# Single-residue changes in an antibody Fv against a DUF493 domain-containing protein

The target is a DUF493 domain-containing protein: MNIIDNTHQHRNAEEFYSSLKEKLEENHQFPEEYLFKFIFPNDNEKLSEIYRIFDGLQYTINTRESANGKYISTSIQVFVMDAQQVIHLYQEVQKIEGVVAL

The starting Fv, with heavy and light chains each numbered sequentially: VH: EVQLLESGGGLVQPGGSLRLSCAASGFTFSDYSMSWVRQAPGKGLEWVSSILARNDNTYYADSVKGRFTISRDNSKNTLYLQMNSLRAEDTAVYYCARNAGVGYFSLDALDVWGQGTTVTVSS VL: QAVLTQPASLSASPGASASLTCTLRSGFNVGDEDIYWYQQKPGSPPQYLLRYFNDSNKQQGSGVPSRFSGSKDASANAGILLISGLQSEDEADYYCMIEDGVDLVFGGGTKLTVL

This is the structural model for those sequences.
Amino acid sequence: MNIIDNTHQHRNAEEFYSSLKEKLEENHQFPEEYLFKFIFPNDNEKLSEIYRIFDGLQYTINTRESANGKYISTSIQVFVMDAQQVIHLYQEVQKIEGVVAL
Amino acid sequence: EVQLLESGGGLVQPGGSLRLSCAASGFTFSDYSMSWVRQAPGKGLEWVSSILARNDNTYYADSVKGRFTISRDNSKNTLYLQMNSLRAEDTAVYYCARNAGVGYFSLDALDVWGQGTTVTVSS
Amino acid sequence: QAVLTQPASLSASPGASASLTCTLRSGFNVGDEDIYWYQQKPGSPPQYLLRYFNDSNKQQGSGVPSRFSGSKDASANAGILLISGLQSEDEADYYCMIEDGVDLVFGGGTKLTVL
Repeated sequence: MNIIDNTHQHRNAEEFYSSLKEKLEENHQFPEEYLFKFIFPNDNEKLSEIYRIFDGLQYTINTRESANGKYISTSIQVFVMDAQQVIHLYQEVQKIEGVVAL
Repeated sequence: EVQLLESGGGLVQPGGSLRLSCAASGFTFSDYSMSWVRQAPGKGLEWVSSILARNDNTYYADSVKGRFTISRDNSKNTLYLQMNSLRAEDTAVYYCARNAGVGYFSLDALDVWGQGTTVTVSS
Repeated sequence: QAVLTQPASLSASPGASASLTCTLRSGFNVGDEDIYWYQQKPGSPPQYLLRYFNDSNKQQGSGVPSRFSGSKDASANAGILLISGLQSEDEADYYCMIEDGVDLVFGGGTKLTVL
């Protein structure tokens, strides 16, 4: 892990998620269906990790390779109860190396 | 109230360099991914580059990869585009745009656009 | 082949409806894509109109009238922008966009003329 690249992220992580929570609450009326989009390098192991994170939830998942074959795009529609659940799911997905949450 | 204002455009010879700036106001700049989109005279929109809010990851269109560098300074609420090795086909109006939505790592809708700055690459 | 194809122009009368298509290339399934729409009037930057994935997952841009709506035609593999009750100010260029991996990909645009 590059300490310089992650120093700002780690130092401000709590403020970032607090700000994200406020924006989710301003822009949504939970509970509701939420669309997650994740982009990751073309790697089925990472897709399996996403399945594990969402295990036990009711969701619909769609995947597609990018046209250049470098990425897998994943759309996950899931019913979520509140902004904190959305944040928790983002925090778990972010542990997957190379995944970009959209 | 939310505003984006581009600057730094101008006339430059092929092979030259320019640095575009985009001043942001009216929103928490560090929470949003940002993009550059260009439009050649009489042509459509072409995505150029994006920078994510969370970890400053950068992405580029193949046409500019290796020549252009997107960056941001959250302390100044400013997005940049360093353009090197400019070519005639880089001639366009360059727009700064904010990536929308929840999940601030999104390359989602471009919901706020600046007025654009014109770059002309000509001998 | 271009990823997104839009007709170059379309004309319609005031008060009528216009249906603008955005056709995805073979290899893409419109049912799996968020389709974004932007309006651009002469001399102005583009303005975000709306995003459509399905009826449960869609977003109207801020201040965009409800007479603008999105849909999809699965048999044509196309996103659709419907503009009902056409007004003279709707005369503009319209662009569709999708995300392809990390790339934002625009269609070529449709010039809508309101006669």

All structures and effects here are computational, so each verdict rests on a prediction of the interface and not on an experiment.

## Light D100S

This mutant is far less likely to bind than the starting design, by the model. Light Asp100, in CDR-L3, forms a salt bridge with target Arg64, rests against target Ser66 and Ala67, and hydrogen-bonds to the Ala67 backbone. Serine is shorter and neutral, so it cannot supply the charge pairing. The mutant cannot be placed on the target with confidence, which leaves no new contacts to inspect but suggests that the starting interface leans heavily on this aspartate.

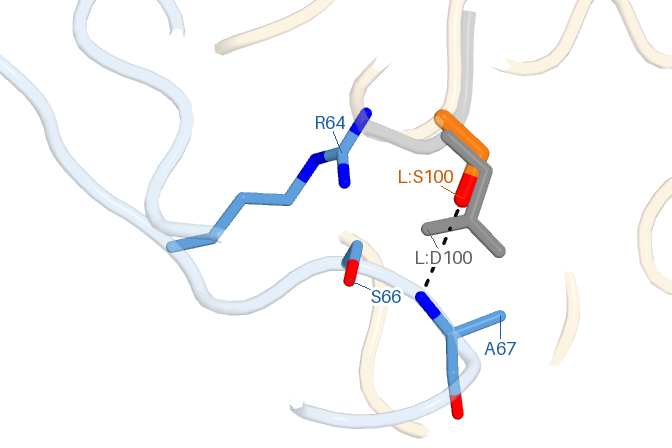
Light D100S beside target Arg64, Ser66 and Ala67, with the old side chain in gray, the new one in orange and target residues in blue. Here and below, any dashes link polar atoms that lie close in one sampled model; the text counts only contacts that most of the models share.

## Heavy F105I

Isoleucine at this CDR-H3 position is predicted to be tolerated, with no real gain, and the starting design remains the current lead. Heavy Phe105 lies against target Gln94 and Ala101, whereas isoleucine keeps only the Ala101 contact. Both side chains are hydrophobic, and in this pose the ring's extra reach apparently adds little.

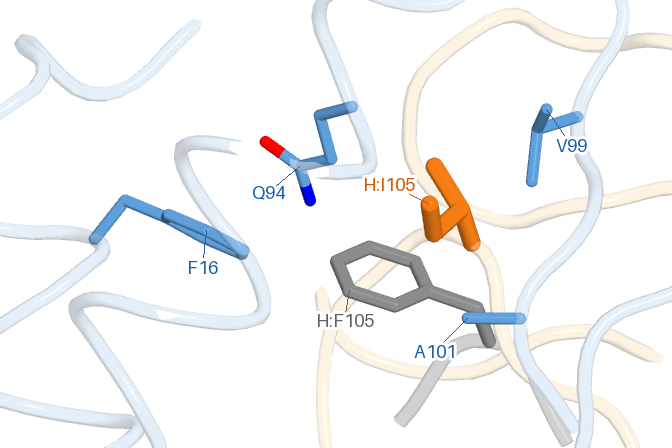
Heavy F105I with target Phe16, Gln94, Val99 and Ala101.

## Light D34F

The change is expected to enhance affinity greatly, and the mutant becomes the current lead. Light Asp34, in CDR-L1, makes a salt bridge with target Lys37. Phenylalanine gives that up and settles against target Leu35, Lys37 and Leu102. Two leucines and the aliphatic stem of a lysine offer a surface that plausibly suits a ring better than a carboxylate.

The pose also shifts, and target Lys37 finds other partners: a salt bridge with light Glu33 and a hydrogen bond with the backbone of light Asp32. Light Glu99 gains contact with target Ile39, while light Phe53 and Asn54 lose theirs with target Gln77. The benefit probably reflects both the new packing and this rearrangement, which keeps the lysine's charge satisfied.

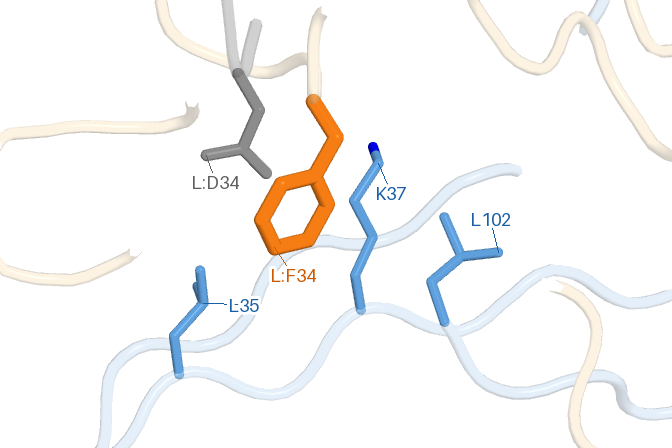
Light D34F with target Leu35, Lys37 and Leu102.

## Heavy R54G

Removing this CDR-H2 side chain leaves the prediction essentially unchanged, and the change is not kept. In the current lead, heavy Arg54 only grazes target His10, and glycine has similarly marginal contact with target Asn6 and His10. The arginine seems to contribute little in this pose.

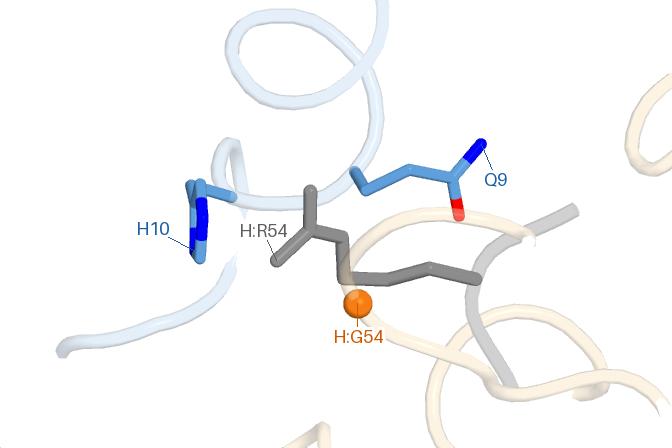
Heavy R54G near target Gln9 and His10.

## Heavy F105W

The mutant comes out level with the current lead in the prediction, so phenylalanine stays. Heavy Phe105 now lies against target Gln94, Val99, Val100 and Ala101, with a main-chain hydrogen bond to the Ala101 backbone. Tryptophan preserves all of this and also reaches target Phe38, Tyr90 and Val93, while heavy Tyr104 gains a hydrogen bond to target Gln94. There is evidently room for the larger ring, but the contacts do not explain why it brings no advantage here.

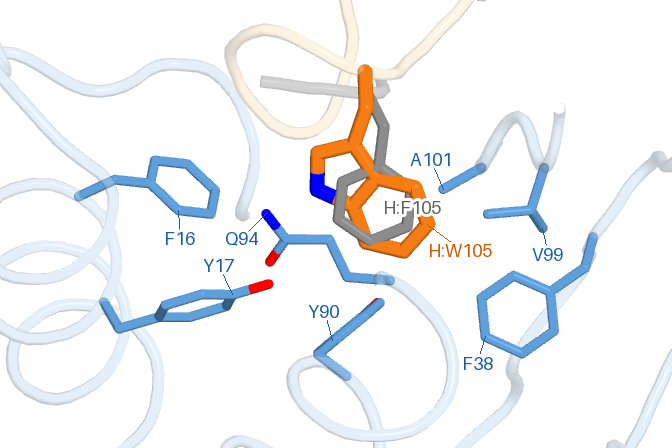
Heavy F105W among target residues including Phe38, Tyr90, Gln94, Val99 and Ala101.

## Light G101K

Lysine here is predicted to be severely damaging, and the current lead stands. Light Gly101, in CDR-L3, sits just within reach of target Ile39, Ser66, Tyr71 and Ser73. With lysine, no reliable arrangement of the complex emerges. A long side chain may not fit so close to the target, or the loop may need a backbone conformation that glycine adopts most easily.

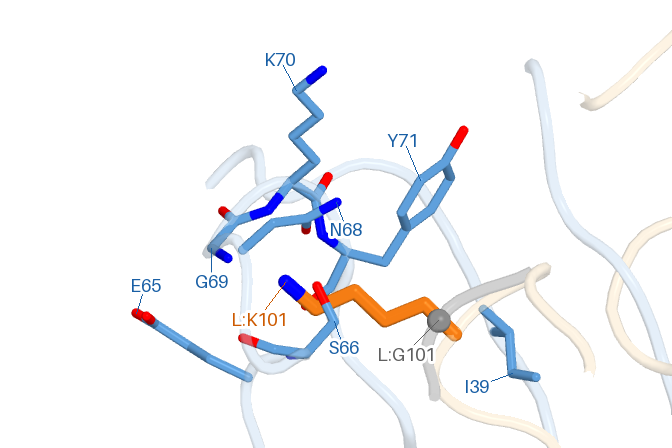
Light G101K laid onto the pose of the current lead, near target Ile39, Ser66, Tyr71 and their neighbors.

## Light D100S with light Phe34 present

On this background, serine is expected to reduce affinity, and the aspartate is retained. Light Ser100 still hydrogen-bonds to the backbone of target Ala67, but it loses the salt bridge to Arg64 and the packing against Ser66 and Ala67. Light Phe28 picks up a contact with target Ala67 without making up the difference. The penalty is plain but smaller than in the starting design, perhaps because the interface around light Phe34 now helps hold the pose.

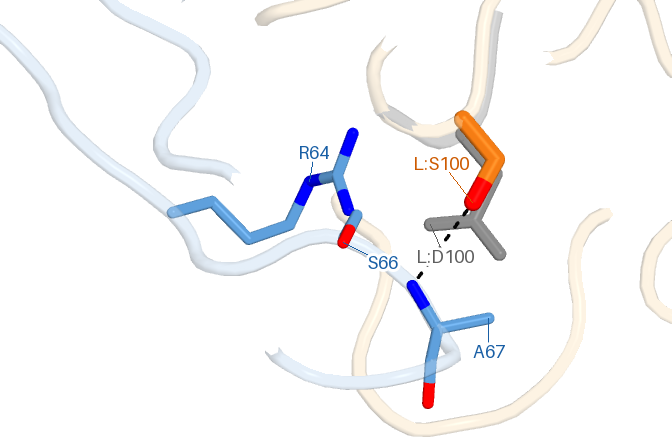
Light D100S on the light Phe34 background, with target Arg64, Ser66 and Ala67.

## Heavy G103V

Valine comes out ahead in the prediction and joins light Phe34 in the current lead. Heavy Gly103, in CDR-H3, makes only glancing contact with target Phe16. Valine packs against target Tyr90, and heavy Asp31 in CDR-H1 gains contact with Phe16. Both aromatic residues lie on target helices, and a compact hydrophobic side chain probably fills space beside them that glycine leaves open. Its branching may also steady the loop.

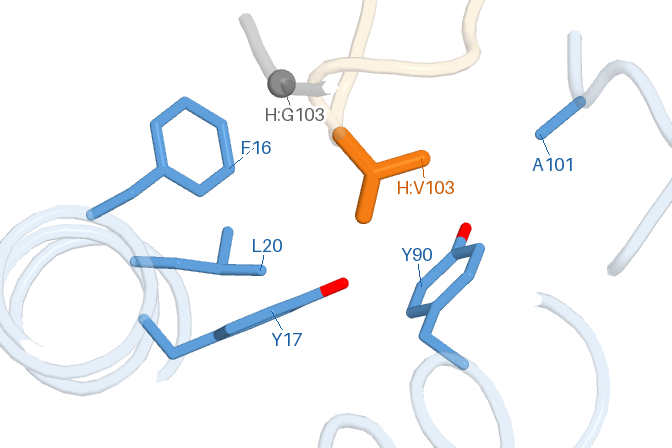
Heavy G103V with target Phe16, Tyr17, Leu20, Tyr90 and Ala101.

## Light N29R

By the model, this mutant is about as likely to bind as the current lead, and it is not carried forward. Neither asparagine nor arginine at this CDR-L1 position makes a persistent contact with the target, so the added length and charge appear to have nothing to act on.

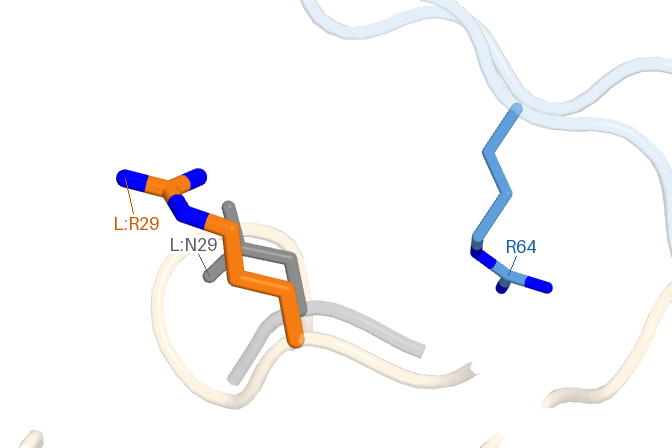
Light N29R, with target Arg64 shown.

## Heavy R54T

The predicted effect is neutral, and arginine stays. Heavy Arg54 now skims target Asn12, Ala13 and Phe16, while threonine merely brushes target Gln94. Together with the glycine mutant, this suggests a peripheral position where neither length nor positive charge matters much.

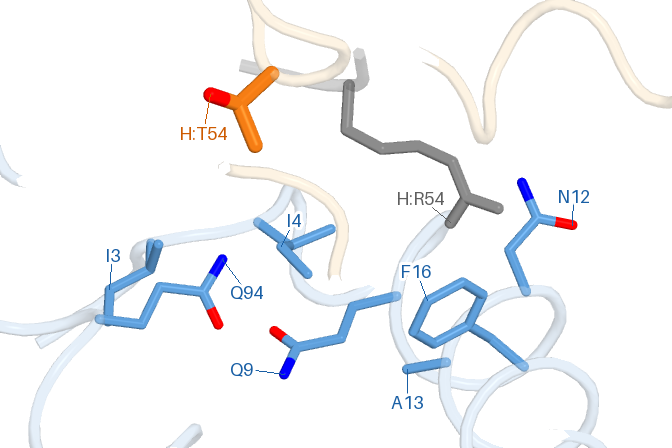
Heavy R54T with target residues including Asn12, Ala13, Phe16 and Gln94.

## Light G101K with heavy Val103 present

The mutant falls far behind the current lead in the prediction and is dropped. Light Gly101 still lies at the edge of contact with target Ile39, Ser66 and Tyr71, and lysine again leaves the complex without a trustworthy pose. Better packing in CDR-H3 apparently cannot offset the disturbance in CDR-L3.

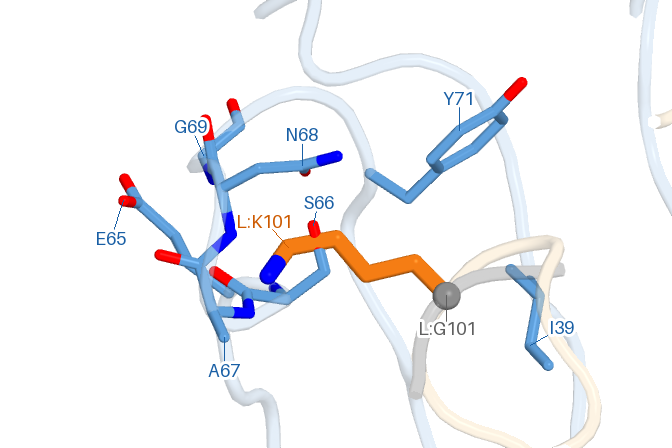
Light G101K superposed on the pose of the lead carrying heavy Val103, near target Ile39, Ser66, Ala67 and Tyr71.

## Heavy F105W with heavy Val103 present

This time tryptophan is predicted to be advantageous, and it enters the current lead. Heavy Phe105 contacts target Tyr90, Gln94, Val99, Val100 and Ala101 and shares a backbone hydrogen bond with Ala101. Tryptophan keeps these, extends to target Phe38 and Val93, and hydrogen-bonds to target Tyr17 and Gln94. The indole offers a broader face and an NH donor, which suits a mostly hydrophobic site with some polar groups.

The two tryptophan mutants differ only at heavy position 103, and in the earlier one Trp105 makes neither of those two hydrogen bonds. A reasonable inference is that heavy Val103 seats the loop so that the tryptophan can form them. A change that is neutral on one background can thus help on another.

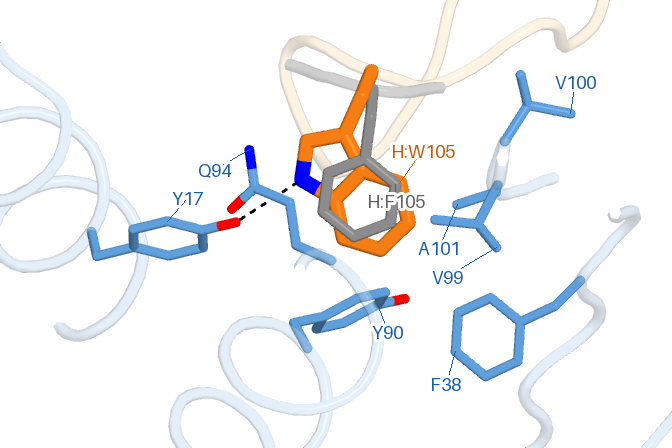
Heavy F105W on the heavy Val103 background, with target Tyr17, Phe38, Tyr90, Gln94 and Val99 to Ala101.

## Light G101N

Asparagine is expected to reduce affinity sharply, so glycine is kept. Where light Gly101 only just meets target Ile39, Ser66 and Tyr71, asparagine hydrogen-bonds to Ser66 and packs against Ser66 and Tyr71. These added contacts do not account for the loss. Since a modest neutral side chain is heavily penalized just as a long charged one is, tight space or backbone geometry is a likelier cause than charge.

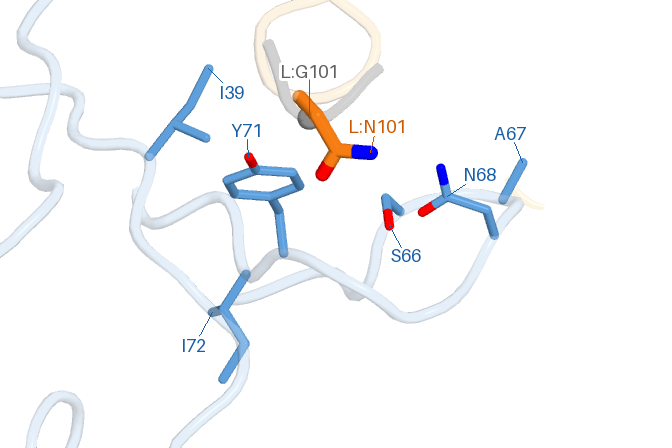
Light G101N with target residues including Ile39, Ser66 and Tyr71.

## Light F28N

Losing this CDR-L1 ring is predicted to be tolerated, though it does not displace the current lead. Light Phe28 rests against target Arg64, which asparagine hardly reaches. That contact seems dispensable, possibly because the arginine also has salt bridges with light Glu33 and Asp100.

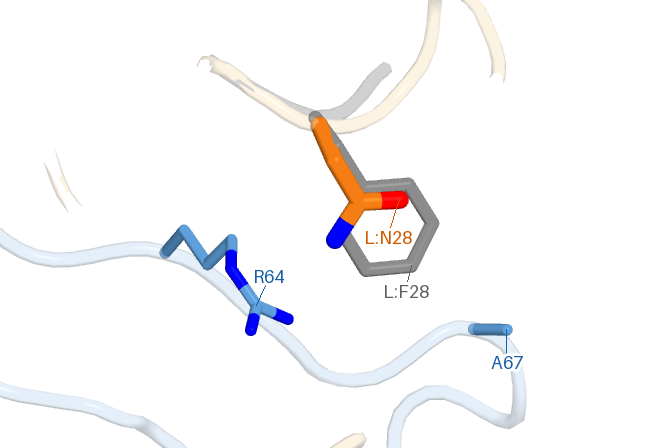
Light F28N with target Arg64 and Ala67.

## Heavy S106M

By the model, methionine makes the Fv less likely to bind, and the change is set aside. Heavy Ser106, next to the tryptophan in CDR-H3, has only faint contact with target Ala101. Methionine reaches target Tyr90, Ala101 and Leu102, but heavy Asp108 loses its contact with Leu102. The longer side chain may be competing for a surface that the rest of the loop already uses.

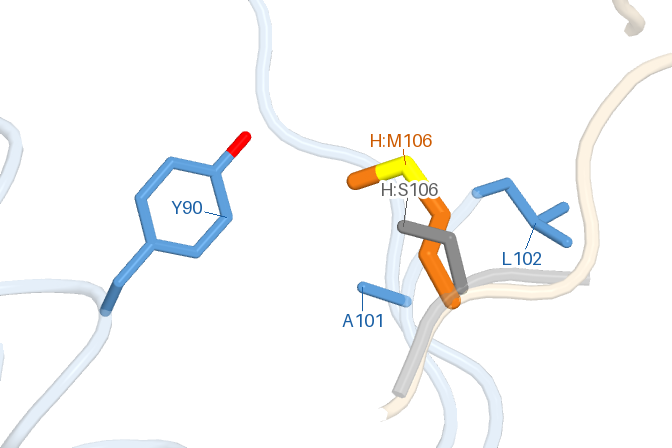
Heavy S106M with target Tyr90, Ala101 and Leu102.

## Heavy S106F

Phenylalanine also comes out behind in the prediction, and serine remains. The ring contacts target Tyr90, Ala101 and Leu102, as methionine does. Here heavy Val102 and Val103 both lose their packing against Tyr90, and heavy Trp105 loses its hydrogen bond to target Gln94. Each bulky replacement gains contacts while its neighbors lose some, which suggests that a small residue here lets the loop sit properly.

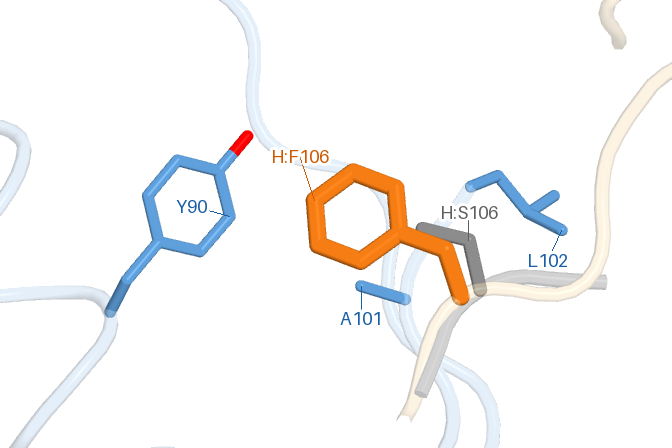
Heavy S106F with target Tyr90, Ala101 and Leu102.

## Light D34F + heavy G103V + heavy F105W

The best design carries these three changes and, by the model, is far more likely to bind than the start, with a confidently predicted interface.

Its sequence: VH: EVQLLESGGGLVQPGGSLRLSCAASGFTFSDYSMSWVRQAPGKGLEWVSSILARNDNTYYADSVKGRFTISRDNSKNTLYLQMNSLRAEDTAVYYCARNAGVVYWSLDALDVWGQGTTVTVSS VL: QAVLTQPASLSASPGASASLTCTLRSGFNVGDEFIYWYQQKPGSPPQYLLRYFNDSNKQQGSGVPSRFSGSKDASANAGILLISGLQSEDEADYYCMIEDGVDLVFGGGTKLTVL

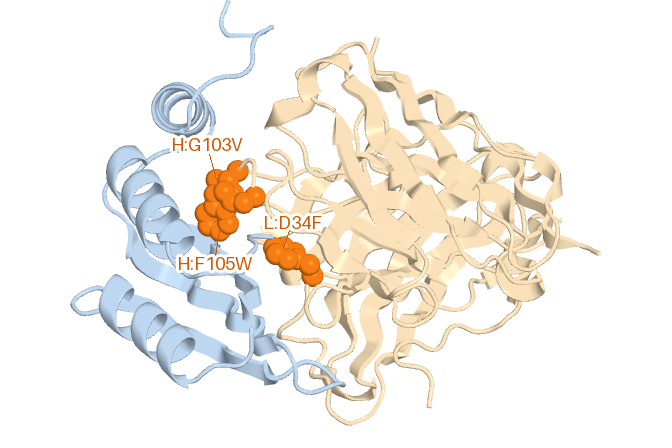
The whole final complex, with the target in pale blue, the Fv in pale orange and the side chains that differ from the start as orange spheres.

## What this target wants from a binder

On the heavy chain, the predictions favor a hydrophobic CDR-H3 fitted against the target's helices and C-terminal residues. That means a compact valine at heavy 103 against target Phe16 and Tyr90 and, with it in place, a tryptophan at heavy 105 that packs broadly and hydrogen-bonds to target Tyr17 and Gln94. Heavy 106 is best left small, since bulky hydrophobic residues there cost neighboring contacts.

On the light chain, they favor an aromatic ring at position 34 over target Leu35, Lys37 and Leu102, an aspartate at position 100 paired with target Arg64, and glycine at position 101. Removing that acid or giving that glycine a side chain is predicted to be damaging in every case tried. Heavy 54 and light 28 and 29 accept the replacements tested without predicted gain or loss. Extra contacts alone are a poor guide, because the predictions appear to reward added bulk only where the surrounding loop can accommodate it.